Scientist: The target is a bacterial Phage-Barnase-EndoU-ColicinE5/D-RelE like nuclease 3 domain-containing protein, with this sequence: MKNKVAVKMYEKYIKGTVEKEVVVDKLYLVTILTKAVIKGLNLSEDKVYLNTRVLKHLYDRKPAEEFECIICNLHKIVHYPDFVYKNKSPKRGDFCFTKKIKDTNYFCSIERGEDRMFIVTVFRIRKGKEGYIKNYELLWSWEDDVPPS

The starting design is a 74-residue minibinder: VTEEEMEEFRKSEEEFDRKIDKLIDEYEKLAEEAGPNINHADPKTPLGREHIKEFERLFKKYIEPFDHHPEYYQ

Computed backbone of the complex, before any changes:
């Protein structure tokens, strides 16, 4: 079992709960954004958080293999995104961080608060539905800045 | 982006993945000491700001040395 924030939260607060069971309200710092992403999105906050309510929602709603991939890789989706888009609807958060993991694109919606960034939801886009993000405004791409080797 | 640059990115991501495990192990001990009723790393409280400083210290210790290759993002 990997020692990741989302995995630990799952084990402590979510695992074994029934659908729609009210879980204890906890908020954890998942990771800190790279300077490249902070600059590219013109952010003043660099810390990204996950609460147990969001994690419970994912646990209840997502297929087990999708959920497992999410909690094991959330830190990478946020810290090393492939692309970041502006979300079309404020209710879905401000940004959509995307990363391909094992040939499947994962999308993580993040909302700006007054002093923190919050994960709102995470999901995969199945093959054949890649057009989901086609009309979103691209804000940042991993290819914009090629690092020195 | 060359194939060599892509391999370096993958190695950097793998190191990040391994090093985050060590960071979280140490940070979790601090969170446990704060007790079950405290939102961790809440910047609006003195205790939360102390937790943030410790997370940042651990991040610098374990992550930033390998994050010298985040240049493929900047």
């Amino acid at each position: 079992m990997k020692n990741k924030v989302a995995v630990k939260m799952y084990e402590k607060y979510i695992k074994g709960t029934v659908e729609k069971e009210v879980v204890v309200d906890k908020l954890y710092l998942v990771t800190i954004l790279t300077k490249a992403v902070i600059k590219g999105l013109n952010l003043s906050e660099d810390k990204v958080y996950l609460n147990t309510r969001v994690l419970k929602h994912l646990y209840d709603r997502k297929p087990a293999e999708e959920f497992e991939c999410i909690i094991c890789n959330l830190h990478k989706i946020v810290h090393y995104p492939d692309f970041v888009y502006k979300n079309k609807s404020p209710k879905r958060g401000d940004f959509c961080f995307t990363k391909k993991i094992k040939d499947t694109n994962y999308f993580c919606s993040i909302e700006r608060g007054e002093d923190r960034m919050f994960i709102v939801t995470v999901f995969r886009i199945r093959k054949g539905k890649e057009g989901y993000i086609k009309n979103y405004e691209l804000l940042w791409s991993w290819e914009d800045d090629v690092p020195p080797s | 982006v060359t194939e060599e640059e892509m391999e370096e990115f993958r190695k950097s991501e793998e190191e990040f993945d391994r090093k985050i495990d060590k960071l979280i192990d140490e940070y979790e001990k601090l969170a446990e000491e704060a007790g079950p009723n405290i939102n961790h790393a809440d910047p609006k409280t003195p205790l939360g700001r102390e937790h943030i400083k410790e997370f940042e210290r651990l991040f610098k210790k374990y992550i930033e040395p390998f994050d010298h290759h985040p240049e493929y993002y900047q």

How does it sit?

Colleague: All the structures and changes in binding here are computed, not measured. The binder's first helix runs from target Trp142, past His75 and Tyr80, to Lys4 and Lys12, pairing acidic side chains with lysines. A loop crosses target Leu27, Tyr28 and Arg116, and the second helix lays two phenylalanines against target Leu29, Thr31, Ile32 and His79.

Scientist: Take that design as the reference. Binder Glu32 has no stable contact, and Tyr73 grazes target Thr34, Ala36 and Tyr80. Would Glu32→Trp with Tyr73→Asp bind any differently?

Colleague: Essentially no differently, in the prediction. Trp32 lies against target Val5, Lys8, Met9 and Tyr28 and makes a backbone hydrogen bond with Lys12, while Asp73 only brushes target Lys35. Binder Glu28 loses its salt bridge to target Lys12, so gains and losses may cancel.

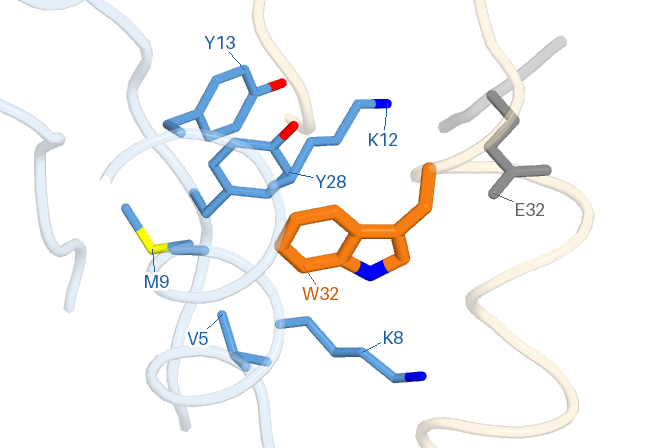
Glu32→Trp, old side chain gray and new orange, with target residues including Val5, Lys8, Met9 and Tyr28 in blue. Dashes in these pictures mark polar contacts in a single prediction; the description keeps to bonds found in a majority of the models.

Scientist: How would Tyr73→Ile alone, replacing that lightly touching ring, change engagement with the target?

Colleague: Predicted engagement is unchanged. Ile73 finds no lasting partner, suggesting that the tyrosine contributes little in this pose.

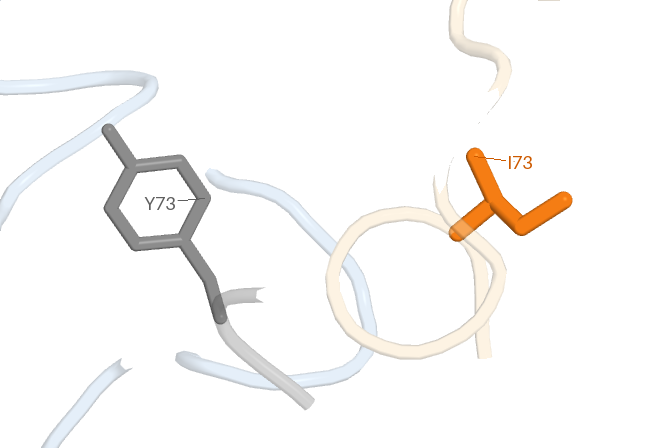
Tyr73→Ile, with the old binder overlaid on the new pose and no target residue near enough to draw.

Scientist: The binder's last residue, Gln74, just reaches target Lys39. Does Gln74→Arg help or hurt?

Colleague: Neither, by the prediction. The arginine makes no persistent contact, and the chain end is probably too loosely engaged for its charge to matter.

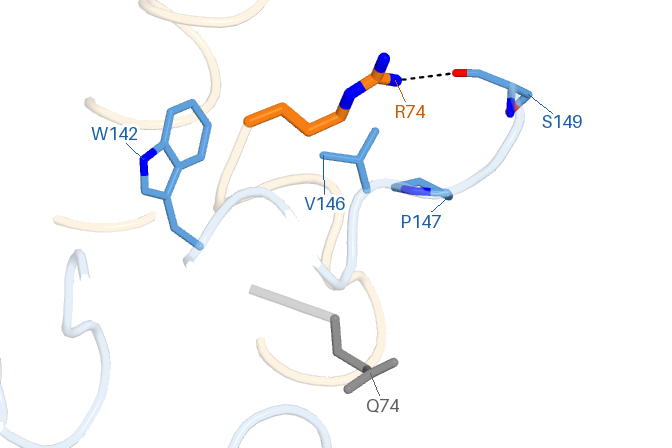
Gln74→Arg, with the old binder overlaid on the new pose, and target Trp142, Val146, Pro147 and Ser149.

Scientist: Phe16, in the binder's first helix, rests against target His75, Lys76, His79 and Tyr80. What follows from Phe16→Lys together with Gln74→Ile at the tail?

Colleague: Predicted binding becomes much weaker. The mutant has no reliable placement on the target, so its contacts can't be read, and this pair alone can't tell us which mutation matters.

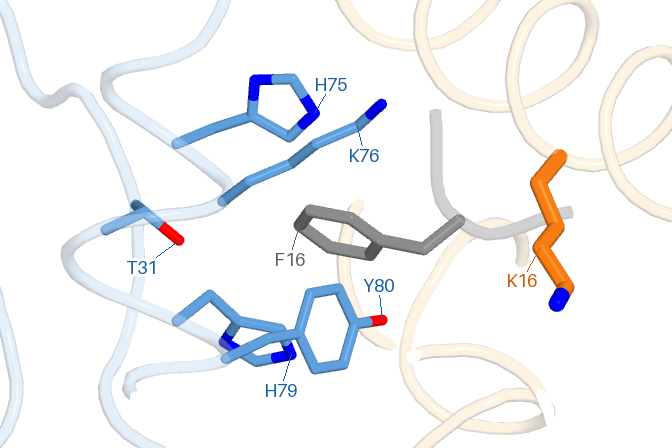
Phe16→Lys with target Thr31, His75, Lys76, His79 and Tyr80.

Scientist: Does Phe16→Lys by itself, at that same patch, lose or gain affinity?

Colleague: It is predicted to lose affinity, though less than the double mutant, and its placement is again uncertain. A phenyl ring suits the target's histidine and tyrosine rings, whereas lysine likely gives up that packing and brings positive charge near target Lys76.

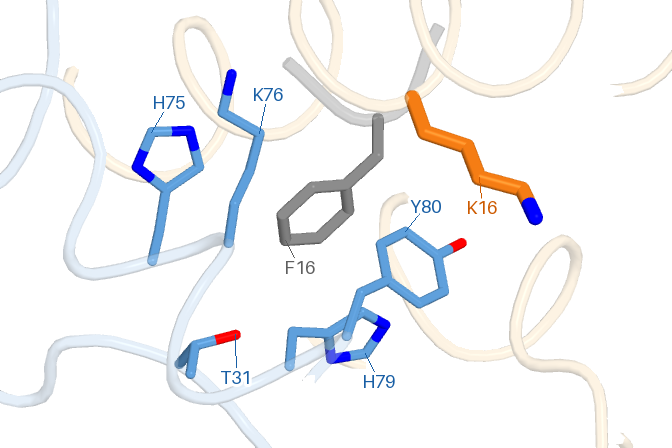
Phe16→Lys, with the mutant overlaid on the earlier pose, and target His75, Lys76, His79 and Tyr80.

Scientist: Glu56, in the binder's second helix, lies against target Lys47 and forms a salt bridge with it. Would you expect Glu56→Tyr, plus Tyr73→Phe near the tail, to destabilise the complex?

Colleague: No, computed stability stays about the same. Tyr56 contacts target Ile32, Asp46 and Lys47 and hydrogen-bonds to Asp46, which may make up for the salt bridge. Phe73 has no regular partner.

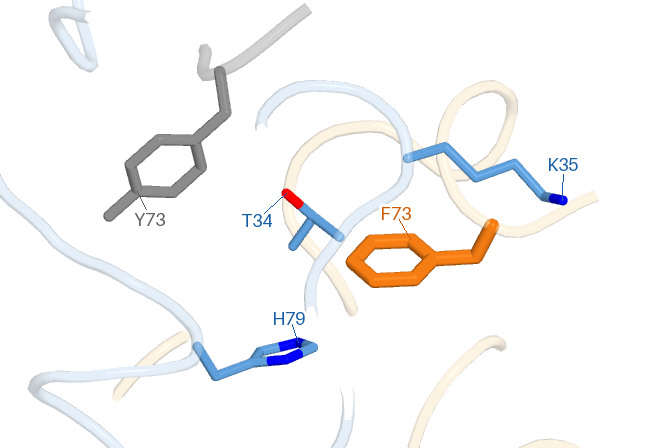
Tyr73→Phe, with the old binder overlaid on the new pose, and target Thr34, Lys35 and His79.

Scientist: Binder Glu8, in the first helix, makes no sustained contact. Would Glu8→Ser alter binding?

Colleague: Not appreciably, in the model. Serine doesn't engage the target either, so the position seems to lie outside the interface. The starting design is still the reference.

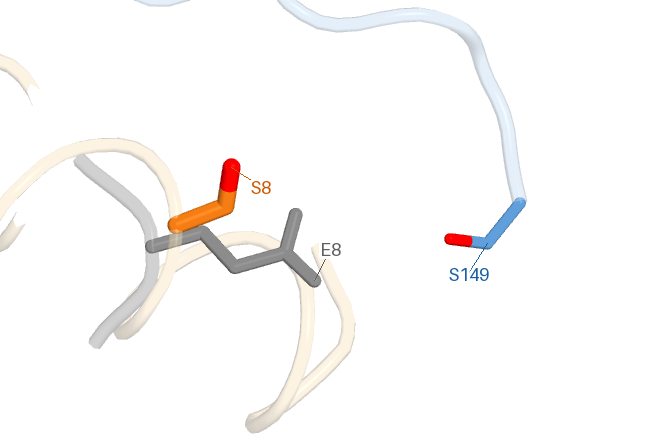
Glu8→Ser with target Ser149.

Scientist: In the binder's loop, Asn39 leans on target Leu27. What would Asn39→His do to engagement?

Colleague: It greatly strengthens predicted engagement, and this mutant becomes the reference. His39 only brushes target Asp25 and Leu27, but the pose shifts. Binder Val1 and Met6 leave target Trp142, and binder Glu13 trades target Tyr80 for a salt bridge with Lys4. Binder Asp17 now nestles against that lysine, and Asp21 pairs with target Lys8. The gain plausibly comes from this reseating, since the histidine's own contacts don't explain it.

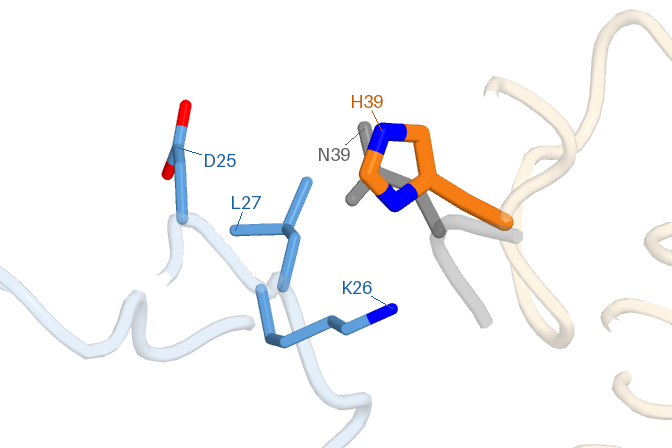
Asn39→His with target Asp25, Lys26 and Leu27.

Scientist: In that pose, binder Ile20 grazes target Val5, while Ile24 sits against Val5, Lys8 and Tyr28. Does Ile20→Val with Ile24→Gly help or hurt?

Colleague: It hurts predicted binding badly. Val20 still grazes target Val5, but Gly24 keeps only a faint contact with Lys8, and binder Glu28 loses a hydrogen bond to target Tyr13. Glycine removes a hydrophobic side chain and tends to loosen helices, so I suspect it most, though the mutations aren't separated.

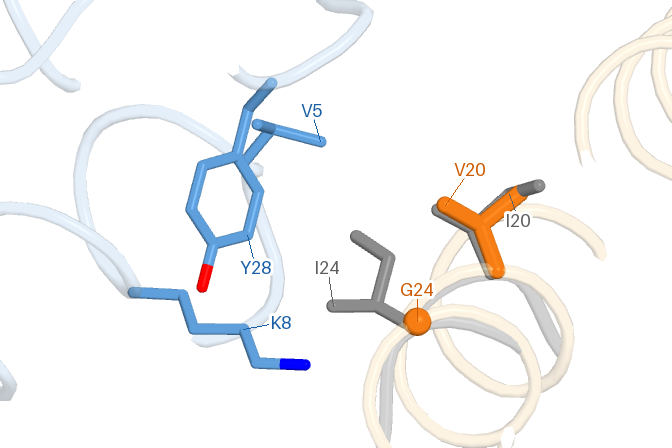
Ile24→Gly and Ile20→Val with target Val5, Lys8 and Tyr28.

Scientist: Binder Asp25 forms a salt bridge with target Lys8, and binder Lys44 sits near the like-charged target Arg116. What consequence do Asp25→Gln and Lys44→Arg have?

Colleague: None to speak of in computed binding. Gln25 gives up the salt bridge, and Arg44 keeps a positive charge beside target Arg116. With other acidic residues along the helix, that one bridge may be dispensable.

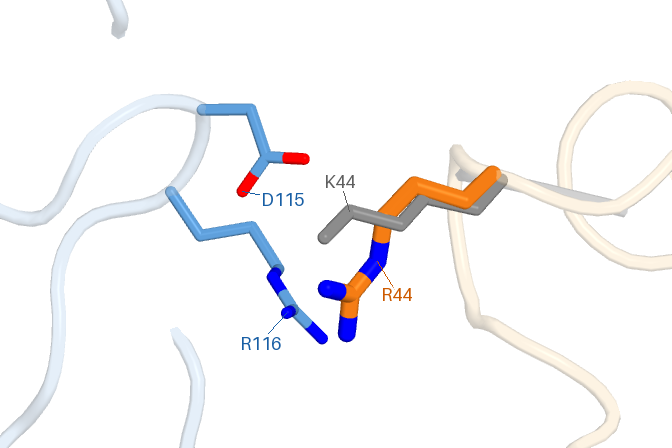
Lys44→Arg with target Asp115 and Arg116.

Scientist: Binder His51, in the second helix, has no firm contact, and His69, in the tail, skims target Tyr80. Is affinity lost or gained with His51→Phe and His69→Asn?

Colleague: It is predicted to be gained, and both mutations join the reference. Phe51 settles onto target Leu29, while Asn69 still only skims Tyr80. Binder Asp42 also pairs with target Arg116, and Tyr73 meets target Lys76. Covering a leucine with a nonpolar ring is a plausible cause, but neither mutation appears alone.

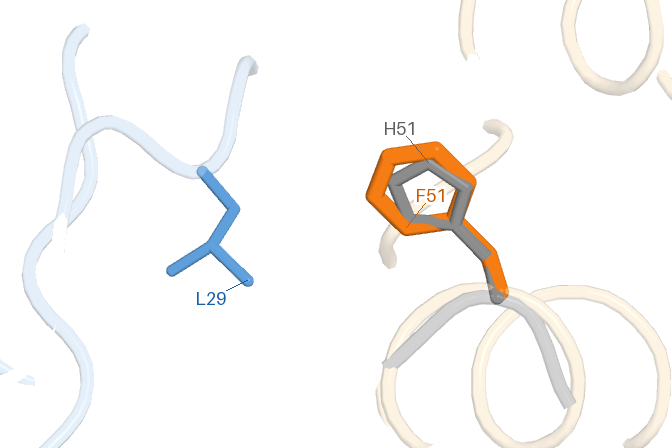
His51→Phe with target Leu29.

Scientist: Binder Glu13 has a salt bridge to target Lys4 and a hydrogen bond to His75, and binder His40 lies on target Tyr28. Would Glu13→Asp with His40→Phe destabilise the complex?

Colleague: Yes, the modelled complex is strongly destabilised. Asp13 contacts target Met1 instead, Phe40 moves to target Lys8, and binder Asp17 loses target Lys4. Aspartate may be too short to span the old partners, or phenylalanine may unsettle the loop; either could be responsible.

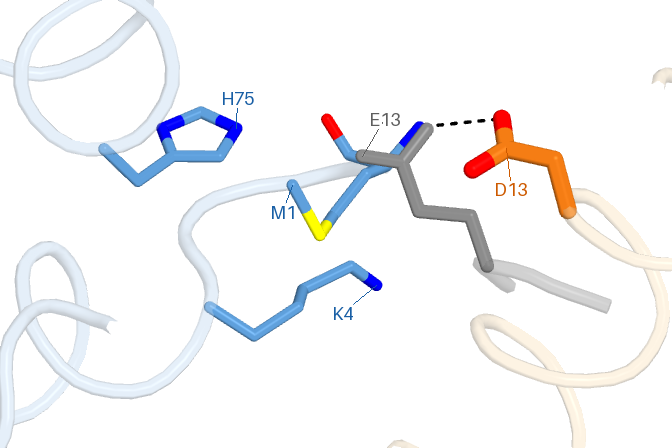
Glu13→Asp with target Met1, Lys4 and His75.

Scientist: Binder Ile24 now contacts target Lys8 and Tyr28, and Glu56 pairs with target Lys47, close to the like-charged Asp46. Would Ile24→Phe with Glu56→Tyr bind differently from the reference?

Colleague: Yes, far more weakly, as predicted. Phe24 touches target Val5, Lys8 and Tyr28, but Tyr56 reaches only Ile32, and binder Glu13 and Asp17 lose their salt bridges to target Lys4. The bulkier ring at 24 may displace the helix. Tyr56 was tolerated earlier, but in a different pose, so it can't be cleared.

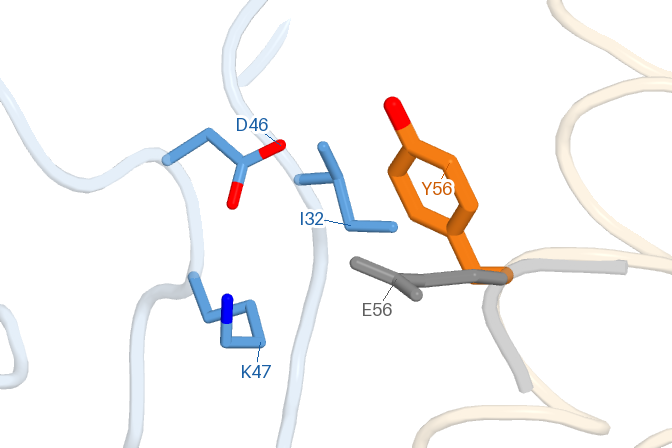
Glu56→Tyr with target Ile32, Asp46 and Lys47.

Scientist: Binder Asp17 contacts target Asn3 and Lys4, with a salt bridge to the lysine. How would Asp17→Glu change engagement?

Colleague: It leaves modelled engagement about the same. Glu17 keeps only target Asn3, and binder Glu13 also loses its bridge to Lys4. Those charge pairs seem to add little, perhaps because water competes for them.

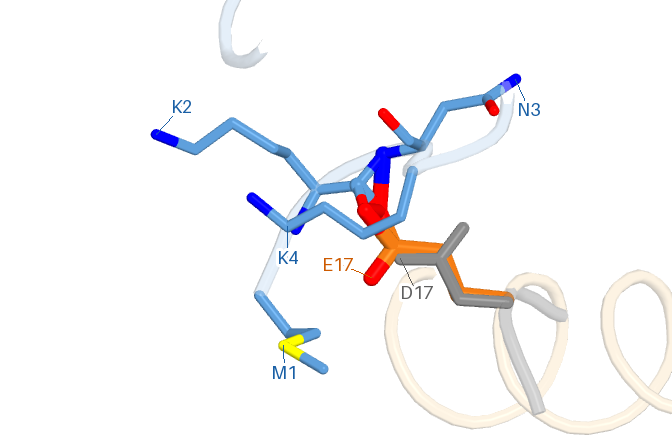
Asp17→Glu with target Met1, Lys2, Asn3 and Lys4.

Scientist: Phe59, in the binder's second helix, covers target Ile32 and His79. Does Phe59→His help or hurt?

Colleague: Neither, according to the prediction. His59 keeps target Ile32 but not His79, and binder Asp67 picks up target Thr34. A smaller, more polar ring apparently suffices here.

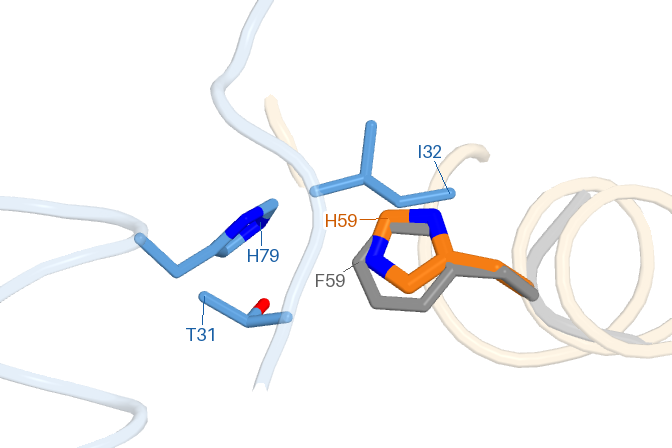
Phe59→His with target Thr31, Ile32 and His79.

Scientist: Binder Asp67 hydrogen-bonds to target His79 and has a backbone hydrogen bond with Tyr80, which binder Asn69 lightly touches. What do Asp67→Val and Asn69→Leu do to binding?

Colleague: Binding is predicted to become far weaker. Val67 lies against target Thr34 and Tyr80 without either hydrogen bond, and Leu69 finds no stable partner. The binder's tail rearranges, with Pro70 leaving target Tyr80 and Tyr73 moving from target Lys76 to Trp142 and Asp145. The lost polar contacts may have positioned the tail, though either mutation could contribute.

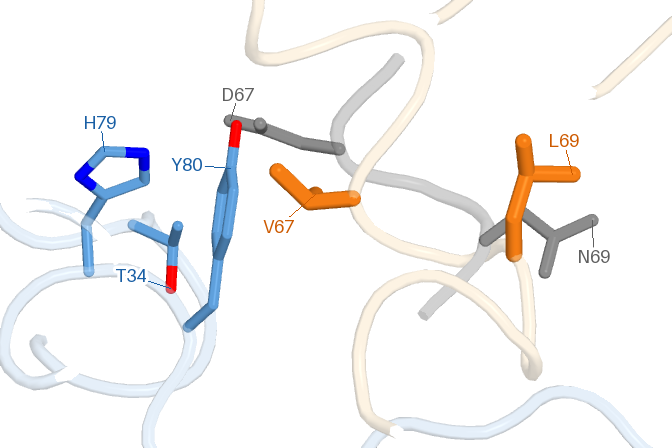
Asp67→Val and Asn69→Leu with target Thr34, His79 and Tyr80.

Scientist: Back at binder Asp17, beside target Asn3 and Lys4, does Asp17→Tyr lose or gain affinity?

Colleague: Neither loss nor gain is predicted. Tyr17 rests against target Asn3, Lys4 and His75, while the salt bridges from binder positions 13 and 17 to Lys4 disappear. As with glutamate, the position seems to tolerate changes in size, and here in charge too.

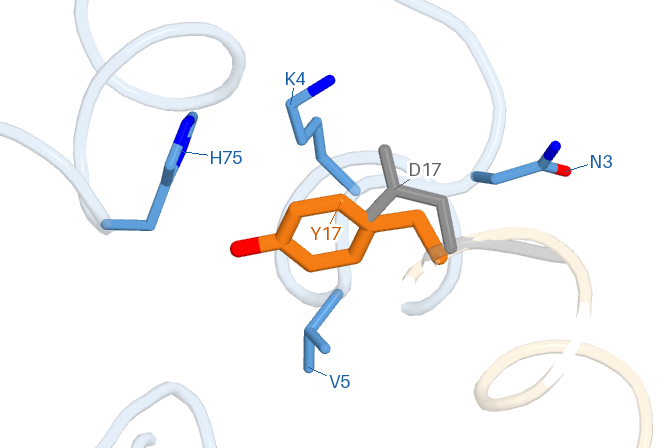
Asp17→Tyr with target Asn3, Lys4, Val5 and His75.

Scientist: Which design comes out best overall?

Colleague: The one carrying Asn39→His, His51→Phe and His69→Asn. It is predicted to bind far better than the start, with a confidently modelled interface. Its sequence is: VTEEEMEEFRKSEEEFDRKIDKLIDEYEKLAEEAGPNIHHADPKTPLGREFIKEFERLFKKYIEPFDHNPEYYQ

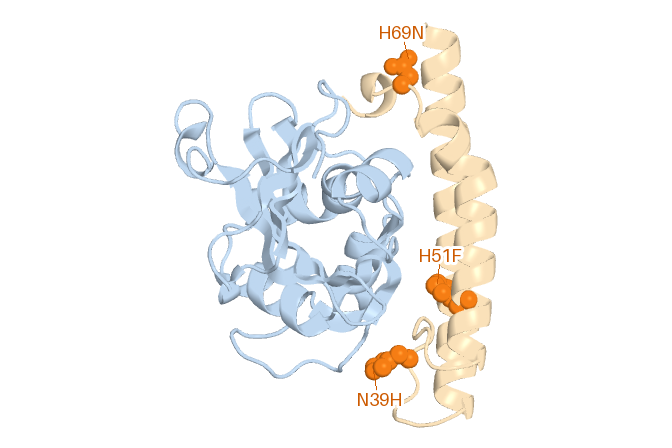
The whole final complex, target pale blue and binder pale orange, with side chains that differ from the start as orange spheres.

Scientist: So what does this target want from a binder?

Colleague: The predictions favor nonpolar cover for the target's strands: binder Phe51 on Leu29, Phe55 on Leu29, Thr31 and Ile32, and a ring at 59 on Ile32. In the binder's loop, they favor His39, which brings the shifted pose, with His40 on target Tyr28 and Asp42 facing target Arg116.

Along the first helix, they favor a medium-sized hydrophobic residue like Ile24 against target Lys8 and Tyr28, amid acidic residues at 13, 21, 25 and 28 facing target Lys4, Lys8 and Lys12, though some of those salt bridges are expendable. At the far end, binder Asp67 offers hydrogen bonds to target His79 and Tyr80, with Pro70 and Tyr73 packing nearby. Binder positions 8 and 17 look permissive.

They argue against lysine at binder position 16, at least in the starting pose. They also caution against glycine or phenylalanine at 24, aspartate at 13 with phenylalanine at 40, and hydrophobic residues at 67 and 69, although those warnings all rest on paired mutations.